This case study follows a computed helical minibinder of 94 residues against a protein of the antibiotic biosynthesis monooxygenase family from Pseudomonadota. The target's sequence, which may be one domain of a longer protein, is: MSPHVIETVLFKLKDGITKDAFVETLDAANRFITSCPGFIARRLSCTADGTWIEHIEWESMDHAKAAAAQIGSNSDASAMVQAISGESVTLMHSDLAVSIG
The starting binder, which served as the first reference, is: NSLRELVELVKDILEFMEENSSDKEVKELVEMIKFGLNKFKNEPEFKVEFLKRAVEIFKKLAKKFKGEDREKLRKKIEELRKELREYEKELENQ

Predicted structure:
């Protein structure tokens, strides 16, 4: 049985983009993400100094890869992407070891 | 080394499309592909799957170009497709 996978993304917004303006972009991006096969859950949070943390749980690494492959074909996330400082993005995938809650 | 070469081929196609089109869909998908290239910069397996899909997106977008521009794009996209296939074969032999 393949473990569930956690996709973790750290990023900052471009200069001049407010938290409220960024949050307004998320409905369309969420339609894409939640439609991807293997999607389980998404949590998006922000530190006091403006670092955003995305945590997406997938049923498997293969599901995460398939979803990743579709980013370039989907314009629903365009506004969200334009708000992100691309050079600030850090991405990692990890196998879920323990889940409580 | 050959993954870096693939990325350079993709960047060449993106630059060509940006310089030679004002189409809204072309602009949006070019930006999404740029974002993906950066997002997966340190994840080779994810980058390969992303690039395979990008080839299909480029084929679709090339239809929005005409004449010499469309012919140049087809050539660039075919070069990318061939190099990507060759790279995948090399991974299978490891």
């Amino acid at each position: 049985m393949s473990p569930h996978v956690i996709e973790t993304v750290l990023f900052k917004l471009k200069d001049g983009i407010t938290k409220d303006a960024f949050v307004e972009t998320l409905d369309a991006a969420n339609r894409f993400i939640t439609s991807c096969p293997g999607f389980i859950a998404r949590r998006l949070s922000c530190t006091a100094d403006g670092t955003w943390i995305e945590h997406i749980e997938w049923e498997s690494m293969d599901h995460a890869k398939a979803a990743a492959a579709q980013i370039g074909s989907n314009s629903d996330a365009s506004a969200m992407v334009q708000a992100i400082s691309g050079e600030s993005v850090t991405l990692m995938h990890s196998d879920l070891a323990v889940s409580i809650g | 080394n050959s993954l870096r070469e693939l990325v350079e081929l993709v960047k060449d196609i993106l630059e060509f499309m940006e310089e030679n089109s004002s189409d809204k869909e072309v602009k949006e998908l070019v930006e999404m592909i740029k974002f993906g290239l950066n997002k997966f910069k340190n994840e080779p397996e994810f980058k390969v799957e992303f690039l395979k899909r990008a080839v299909e997106i480029f084929k679709k977008l090339a239809k929005k170009f005409k004449g010499e521009d469309r012919e140049k794009l087809r050539k660039k996209i075919e070069e990318l497709r061939k190099e990507l296939r060759e790279y995948e074969k090399e991974l299978e032999n490891q």

The target offered a largely apolar surface with a polar rim. Its helices contributed Met61, Ala64, Lys65, Ala68, Ala69, Ile71, Ala77, Ser78 and Val81, its loops Gly72, Ser73, Ile84 and Val89, and its strands Leu91 and His93. The binder met this surface with its second and third helices and the loop between them. From helix 2, Met32 covered the target's Ile71, Gly72, Ala77, Ser78 and Val81, Phe35 sat against Val81, Ile84 and Val89, and Phe40 rested on Ala68, Ile71 and Leu91. From helix 3, Phe46 lay over Met61, Ala64, Lys65, Ala68 and His93, while Glu45 formed a salt bridge with Lys65. All structures here were modelled, and the direction of each change in binding was likewise predicted by computation, with no measurement to confirm it.

The first design combined E28D + L29I + K39R, all in helix 2 of the binder. Glu28 had only grazed the target's Ser75 and Ser78, Leu29 had packed against Ser73, and Lys39 had made a salt bridge with Glu7 while lying on Val89 and Leu91. Together the replacements were predicted to strongly destabilize the complex, and the reference was kept. No binding pose could be modelled with confidence, so there were no new contacts to read. Positions 28 and 39 had kept their charges, so a lost charge is an unlikely reason, and the three effects could not be separated.

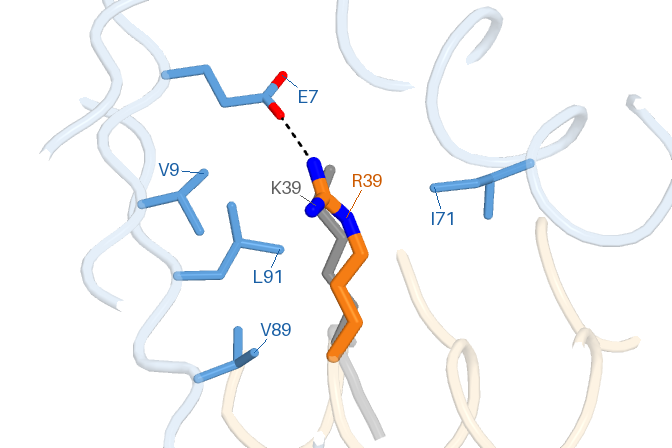
Close-up of K39R, with the old side chain in gray, the new one in orange and the target's Glu7, Val9, Ile71, Val89 and Leu91 in blue. The close-ups each come from a single predicted structure, whose polar contacts are dashed; some don't hold up in repeat predictions, and the text doesn't count them.

The second design carried M32N + F35T. Both binder residues were apolar side chains of helix 2, Met32 over the target's Ile71, Gly72, Ala77, Ser78 and Val81, and Phe35 against Val81, Ile84 and Val89. The pair was predicted to destabilize the complex strongly, so the reference stood. The model again gave no trustworthy pose. A likely reason is that two smaller, more polar side chains had replaced apolar bulk facing an apolar patch, though neither was tested alone.

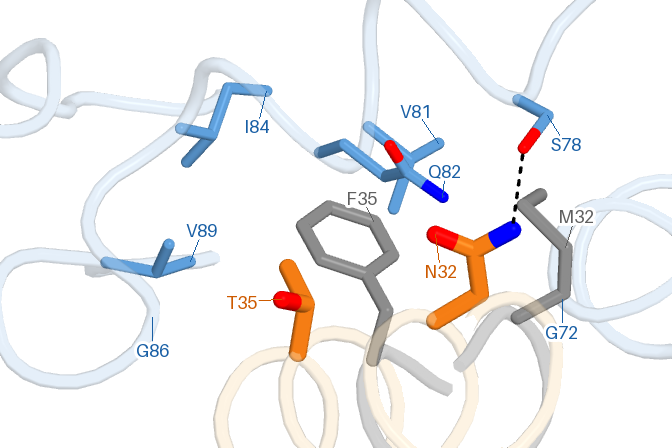
Close-up of M32N and F35T beside the target's Gly72, Ser78, Val81, Gln82, Ile84, Gly86 and Val89.

Next came F35D + F46M. Phe35 held the contacts just described, and Phe46, in helix 3, spread across the target's Met61, Ala64, Lys65, Ala68 and His93. A large predicted destabilization followed, and the reference did not change. Without a dependable pose the new contacts were unknown. Placing a negative charge against Val81, Ile84 and Val89 was probably costly, but the share due to F46M remained open.

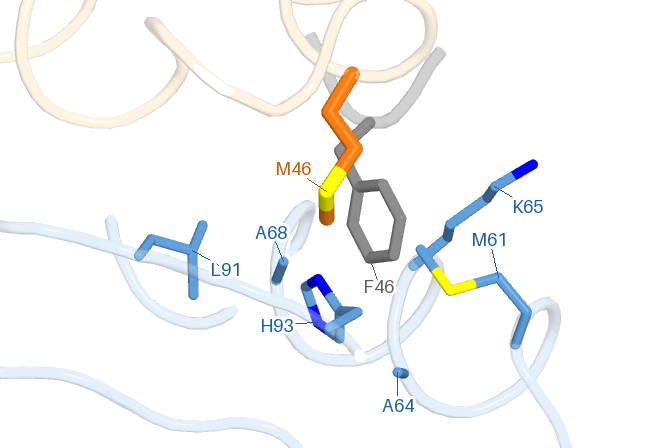
Close-up of F46M with the target's Met61, Ala64, Lys65, Ala68, Leu91 and His93.

The following design joined K39A + F40Y + R53E. Lys39 had bridged to the target's Glu7 and packed on Val89 and Leu91, Phe40 had covered Ala68, Ile71 and Leu91, and Arg53 of helix 3 had rested on Ala69. The combination was predicted to leave the stability of the complex essentially unchanged, and the reference was retained. Ala39 merely brushed Val89 and Leu91, Tyr40 kept Ala68 and Leu91 but not Ile71, and Glu53 still lay on Ala69. The binder's Glu43 shifted from Leu91 to Met92 and His93. Tyrosine's retained aromatic ring may explain why most of the contact at position 40 survived.

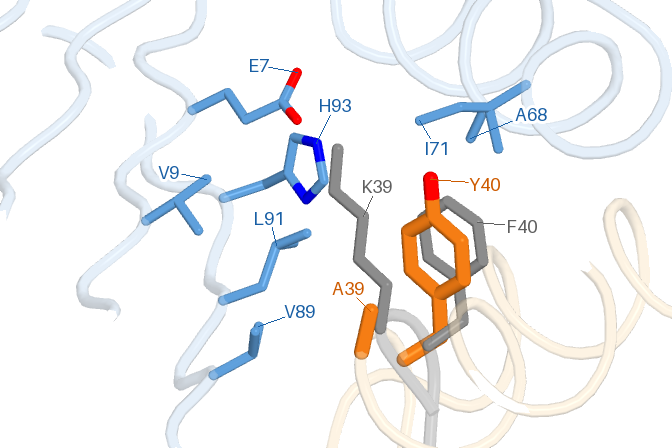
Close-up of F40Y and K39A with the target's Glu7, Val9, Ala68, Ile71, Val89, Leu91 and His93.

F35I + F46Y + F50Y altered three aromatic positions of the binder at once. Phe35 and Phe46 had the broad contacts already given, and Phe50 in helix 3 lightly touched the target's Ala68, Ala69, Ile71 and Gly72. This design was predicted to destabilize the complex by a wide margin, leaving the reference in place. No reliable pose emerged. Isoleucine is apolar but lacks a ring, and tyrosine adds a hydroxyl to one; either change might have mattered, and the design could not say which.

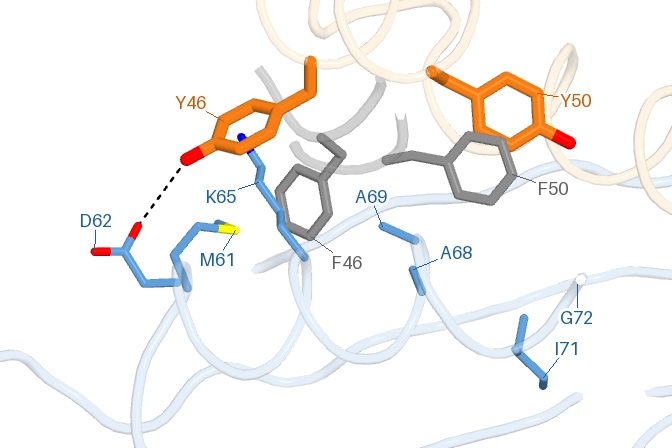
Close-up of F46Y and F50Y with the target's Met61, Asp62, Lys65, Ala68, Ala69, Ile71 and Gly72.

F35L + R53Y then paired a replacement at the Val81, Ile84 and Val89 contact with one at the Ala69 contact. Relative to the reference, which was kept, the complex was predicted to be strongly destabilized, and its pose was not credible. Leucine is apolar but smaller than phenylalanine and has no ring, which may have left the target's patch less well covered. The effect of R53Y was not isolated.

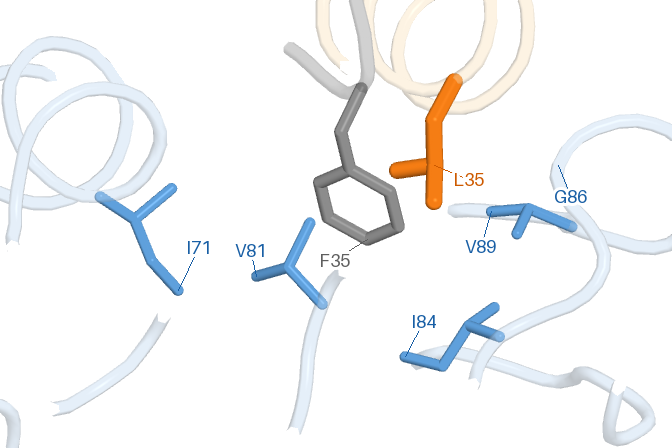
Close-up of F35L with the target's Ile71, Val81, Ile84, Gly86 and Val89.

E28M + L29Y returned to the start of helix 2, where Glu28 had just reached the target's Ser75 and Ser78 and Leu29 had packed on Ser73. The pair was predicted to stabilize the complex, and the design became the new reference. Met28 now packed firmly on Ser75 and Ser78, and Tyr29 covered Gly72 as well as Ser73. Arg53 also gained contact with Ser73, while Glu43 lost Leu91. The larger side chains probably filled this edge better, although the gain belonged to the pair.

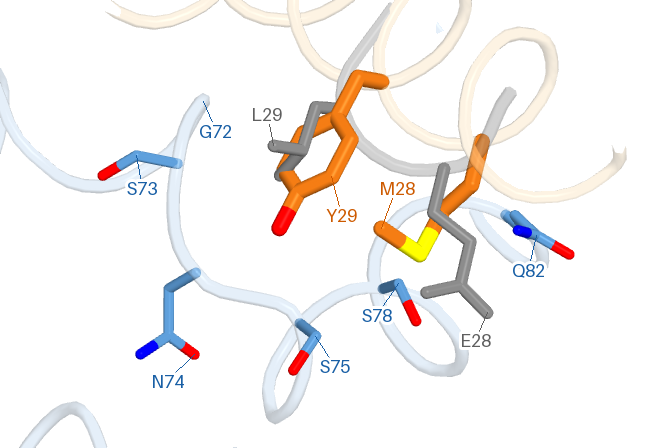
Close-up of L29Y and E28M with the target's Gly72, Ser73, Asn74, Ser75, Ser78 and Gln82.

On that reference, M32G + K41R was tried. Met32 still covered Ile71, Gly72, Ala77, Ser78 and Val81 of the target, and Lys41, in the loop after helix 2, hydrogen-bonded to the backbone of Val89. The design was predicted to be about as stable as the reference, which stayed. Gly32 scarcely met Gly72 and Val81, and Arg41 preserved the bond to Val89. Phe35 and Asn38 gained packing on Gly86, and Glu43 on Leu91, but Asn38 lost its hydrogen bond to the Gly86 backbone, and Tyr29 and Arg53 lost packing on Gly72 and Ser73 respectively. Why so large a loss at position 32 cost so little was not clear from the contacts.

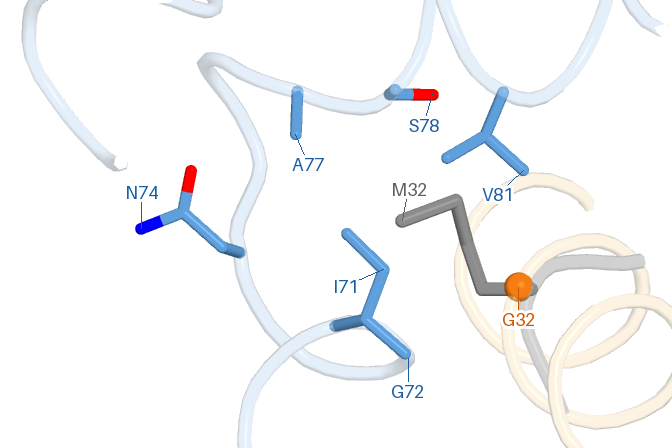
Close-up of M32G with the target's Ile71, Gly72, Asn74, Ala77, Ser78 and Val81.

M28L + E31N + R53E came next. Met28 packed on the target's Ser75 and Ser78, Glu31 had no steady contact, and Arg53 packed on Ala69 and Ser73 with a hydrogen bond to Ser73. The three replacements were predicted to destabilize the complex, and the reference was not replaced. Leu28 kept both serines, Asn31 faintly touched Val81 and Gln82, and Glu53 held only Ala69. Phe35 gained Ile71, Glu43 gained Leu91, and Tyr29 let go of Gly72. The lost hydrogen bond to Ser73 may have contributed.

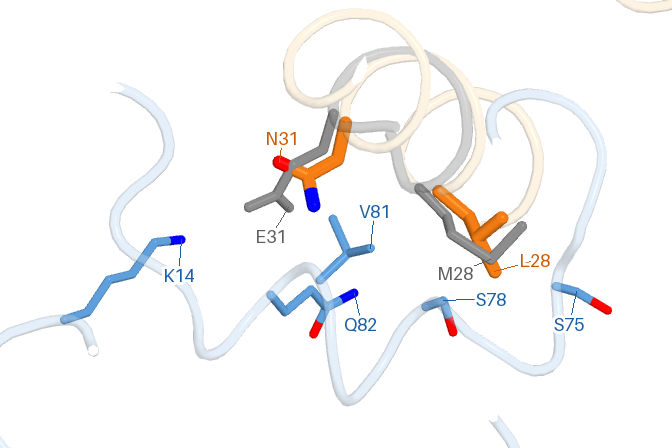
Close-up of M28L and E31N with the target's Lys14, Ser75, Ser78, Val81 and Gln82.

Y29F + K39R + F46L spanned both helices. Tyr29 lay on the target's Gly72 and Ser73, Lys39 bridged to Glu7 and packed on Val89 and Leu91, and Phe46 covered its cluster from Met61 to His93. Strong destabilization was predicted, the reference remained, and the modelled pose could not be relied on. Since K39R preserved the positive charge, the smaller, ringless leucine at position 46 is one plausible cause, but the combination hid each contribution.

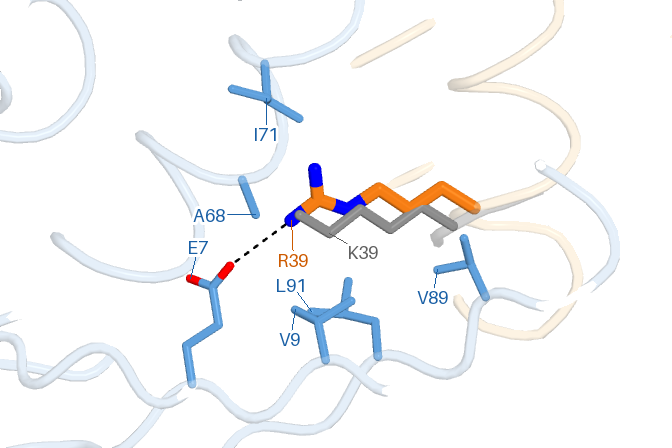
Close-up of K39R with the target's Glu7, Val9, Ala68, Ile71, Val89 and Leu91.

Y29H + E43G touched the beginning of helix 2 and the loop after it. Tyr29 packed on the target's Gly72 and Ser73, and Glu43 lightly met Leu91, Met92 and His93. The complex was predicted to be much less stable than the reference, which was carried on unchanged. With no confident placement of the binder, new contacts could not be described. Glycine removes the whole side chain of Glu43, and this may have hurt, but histidine at position 29 was an equal suspect.

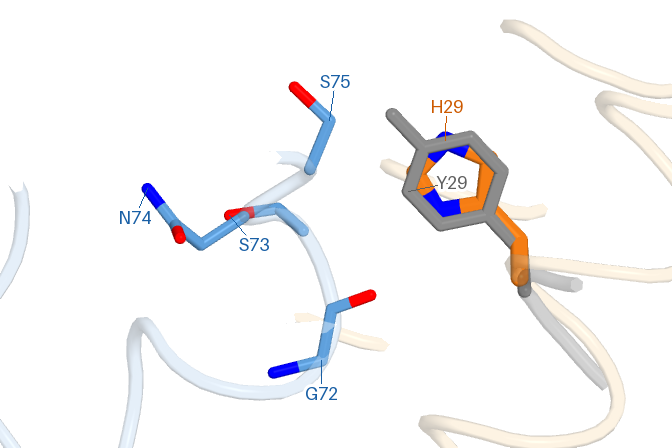
Close-up of Y29H with the target's Gly72, Ser73, Asn74 and Ser75.

F35L + K41I combined the Phe35 contact with Val81, Ile84 and Val89 and the Lys41 hydrogen bond to the Val89 backbone. The replacements were predicted to be severely destabilizing, and the reference held. Again the model could not settle on a pose. Isoleucine's side chain cannot form the hydrogen bond that lysine made, which offers one likely reason beside the loss of the aromatic ring at position 35.

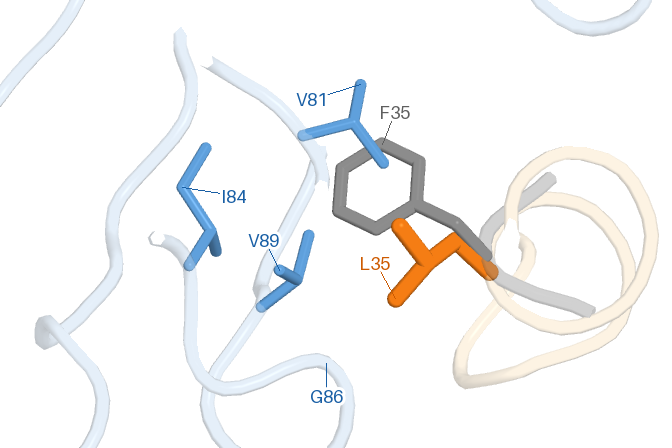
Close-up of F35L, the variant laid onto the earlier design's pose, with the target's Val81, Ile84, Gly86 and Val89.

K41R + I57T revisited the loop and added a helix 3 position. Lys41 bonded to the backbone of the target's Val89, and Ile57 packed on Gly72 and Ser73. This design was predicted to strongly stabilize the complex and became the new reference. Arg41 kept the bond to Val89, whereas Thr57 had only slight contact with Gly72 and Ser73. Asn38 exchanged its hydrogen bond to the Gly86 backbone for packing on Gly86, and Glu43 regained Leu91. The contacts did not account for so large a gain; a smaller, more polar side chain may simply have suited the edge near Ser73.

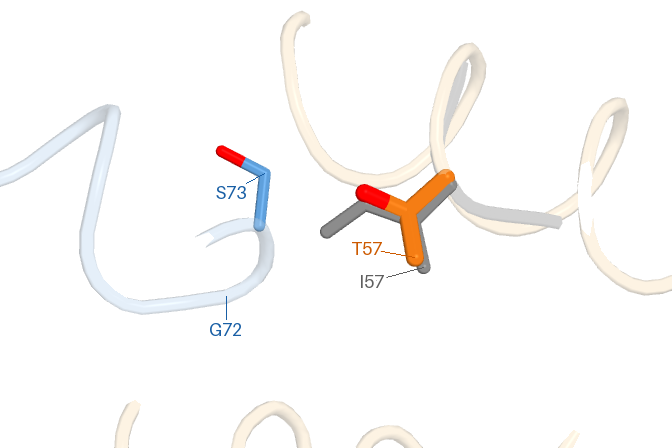
Close-up of I57T with the target's Gly72 and Ser73.

F46M + R53Y was then built on the new reference. Phe46 covered the target's Met61, Ala64, Lys65, Ala68 and His93, and Arg53 packed on Ala69. The pair was predicted to destabilize the complex, so the reference was kept, but here a pose was retained. Met46 touched Lys65, Leu91 and His93, giving up Met61, Ala64 and Ala68, while Tyr53 reached Ala69 and Gln70. Asn38 recovered its hydrogen bond to the Gly86 backbone in place of packing, and Phe50 gained Ala69. The slimmer, ringless methionine probably covered the alanine-lined surface less fully.

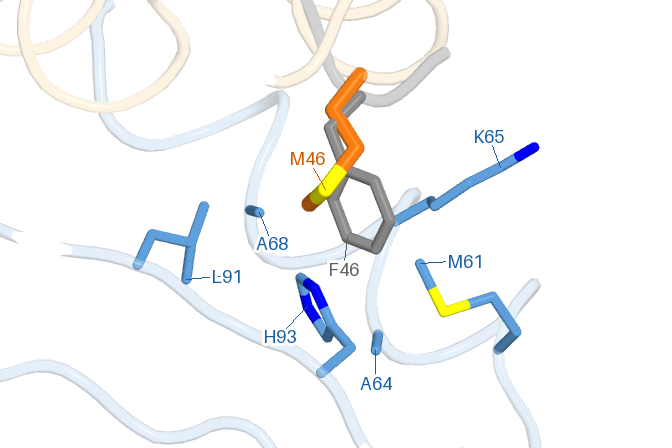
Close-up of F46M with the target's Met61, Ala64, Lys65, Ala68, Leu91 and His93.

F35L + R53Y, tried earlier on the starting binder, was repeated on this reference. Phe35 packed on the target's Val81, Ile84 and Val89, and Arg53 on Ala69. The predicted destabilization was once more large, and the reference did not move. The pose was lost to confidence, as before. Because R53Y had just appeared in a design that kept its pose, F35L was the likelier main cause, though this remained an inference.

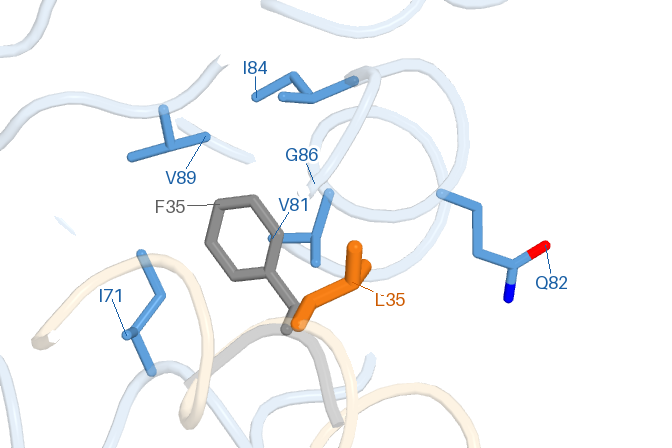
Close-up of F35L with the target's Ile71, Val81, Gln82, Ile84, Gly86 and Val89.

N38E + F46D + R53A changed three contacts. Asn38 packed on the target's Gly86, Phe46 on its cluster of Met61, Ala64, Lys65, Ala68 and His93, and Arg53 on Ala69. The complex was predicted to be greatly destabilized, and the reference was left as it was. No sound pose was available. Aspartate could in principle attract Lys65, yet it is small and charged where a large apolar ring had been, which probably outweighed that benefit.

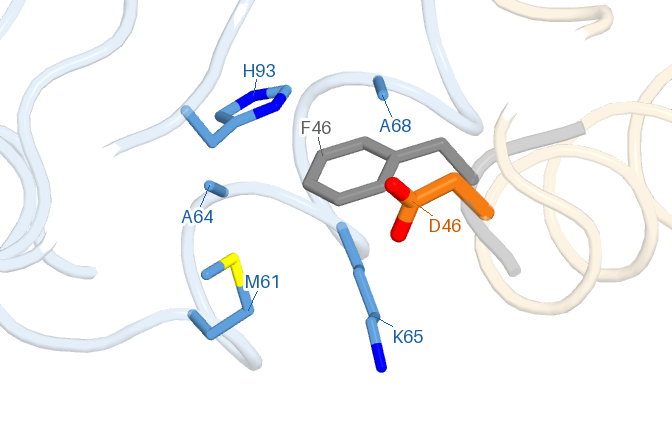
Close-up of F46D, the variant laid onto the earlier design's pose, with the target's Met61, Ala64, Lys65, Ala68 and His93.

Y29L + K39A + K47Q restored the original leucine at position 29. Tyr29 had packed on the target's Gly72 and Ser73, Lys39 had its salt bridge with Glu7 and packing on Val89 and Leu91, and Lys47 had no steady contact. The design was predicted to stabilize the complex and became the reference. Leu29 held Ser73 alone, Ala39 just skimmed Val89 and Leu91, and Gln47 remained without a steady partner. Asn38 regained its hydrogen bond to the Gly86 backbone instead of packing there, and Glu43 traded Leu91 for Met92 and a hydrogen bond to the backbone of His93. These new polar contacts may have offset the lost salt bridge.

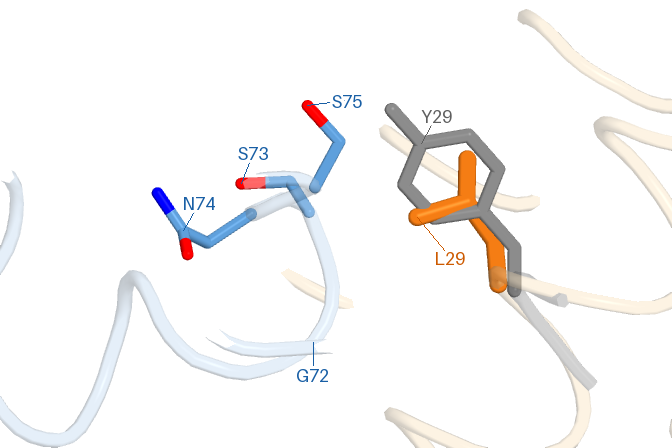
Close-up of Y29L with the target's Gly72, Ser73, Asn74 and Ser75.

F35M + E49W followed, replacing Phe35 on the target's Val81, Ile84 and Val89 and Glu49 on Lys65. It was predicted to strongly destabilize the complex, and the reference persisted. A pose was nevertheless found: Met35 met Val81, Ile84 and Gly86, Trp49 spread over Lys65, Ala68 and Ala69, and Arg41 gained a hydrogen bond to Thr90. In exchange, Met28 lost Ser75 and Ser78, and Leu29 lost Ser73. The added bulk of tryptophan may have disturbed the fit, but F35M could equally have done so.

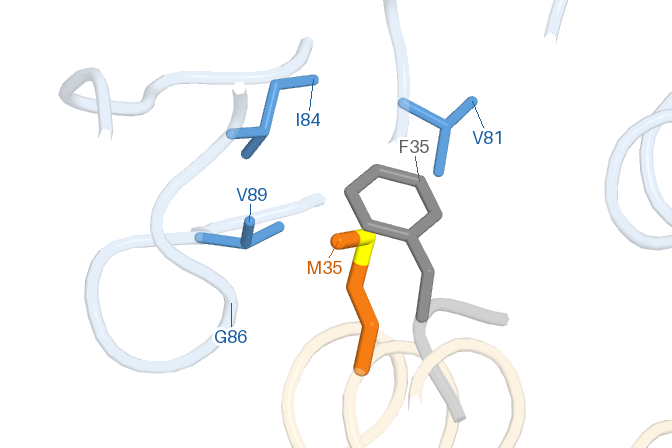
Close-up of F35M with the target's Val81, Ile84, Gly86 and Val89.

The last design held L29Y + M32L. Leu29 packed on the target's Ser73, and Met32 on Ile71, Gly72, Ala77, Ser78 and Val81. Its predicted stability was about the same as that of the reference, which therefore remained. Tyr29 kept Ser73, Leu32 kept Gly72, Ser78 and Val81, and Glu49 lost Lys65. Leucine's similar apolar character probably helped to limit the cost at position 32.

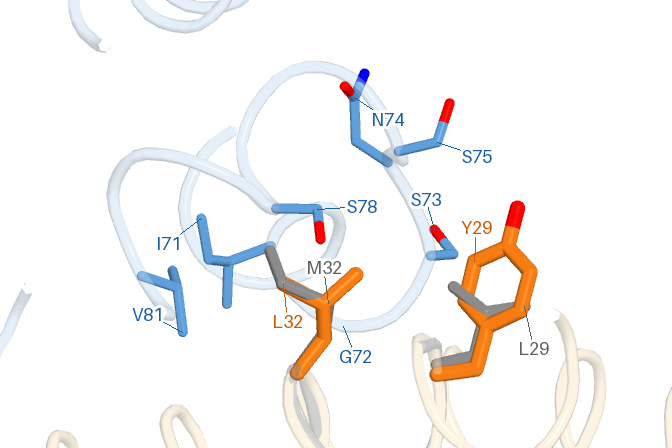
Close-up of M32L and L29Y with the target's Ile71, Gly72, Ser73, Asn74, Ser75, Ser78 and Val81.

The overall best was thus the design that introduced Y29L + K39A + K47Q. It differed from the starting binder by E28M + K39A + K41R + K47Q + I57T and was predicted to be far more stable in complex than that binder. Its sequence is: NSLRELVELVKDILEFMEENSSDKEVKMLVEMIKFGLNAFRNEPEFQVEFLKRAVETFKKLAKKFKGEDREKLRKKIEELRKELREYEKELENQ

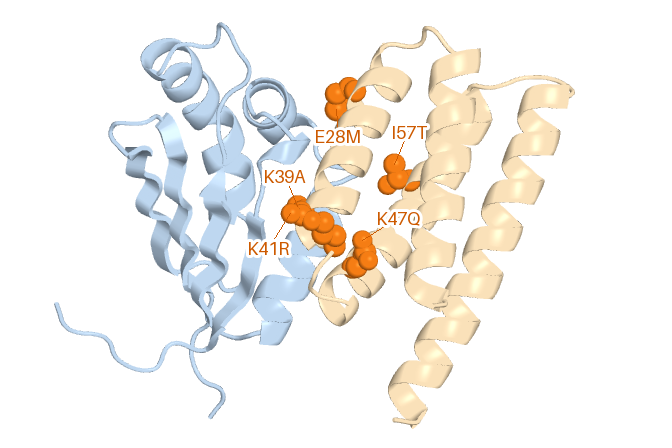
The whole final complex, with the target in pale blue, the binder in pale orange and the side chains that differ from the start as orange spheres.

What this target wanted, as far as the predictions went, was a large aromatic side chain at two binder positions. Phe35 faced Val81, Ile84 and Val89, and every design that replaced it, with Thr, Asp, Ile, Leu or Met, was predicted to be far less stable. Phe46 faced Met61, Ala64, Lys65, Ala68 and His93, and no design with Met, Tyr, Leu or Asp there improved on its reference. Neither position was ever changed alone, so the evidence is consistent rather than conclusive.

Around these anchors, the predictions favored an apolar side chain at position 28 near Ser75 and Ser78, with Met appearing in the improved design and Leu in a weaker combination. Position 29, over Ser73, accepted Leu or Tyr, while the designs with Ile, Phe or His fared badly in company with other replacements. Position 32 was more forgiving than its many contacts suggested, since designs with Gly or Leu held level, although Asn appeared in a poor one. At position 41, Lys and Arg both kept the hydrogen bond to the Val89 backbone, and the one design with Ile there failed in prediction. The salt bridge from Lys39 to Glu7 seemed dispensable, as both designs with Ala held level or improved. Thr at position 57 came with the largest predicted gain, but only beside K41R.

The predictions therefore favored keeping Phe35 and Phe46, retaining a hydrogen-bonding side chain at position 41, and avoiding charged or small polar residues against the apolar patches. They also warned against judging a replacement by its contacts alone: some lost contacts cost nothing, and some gained ones did not help.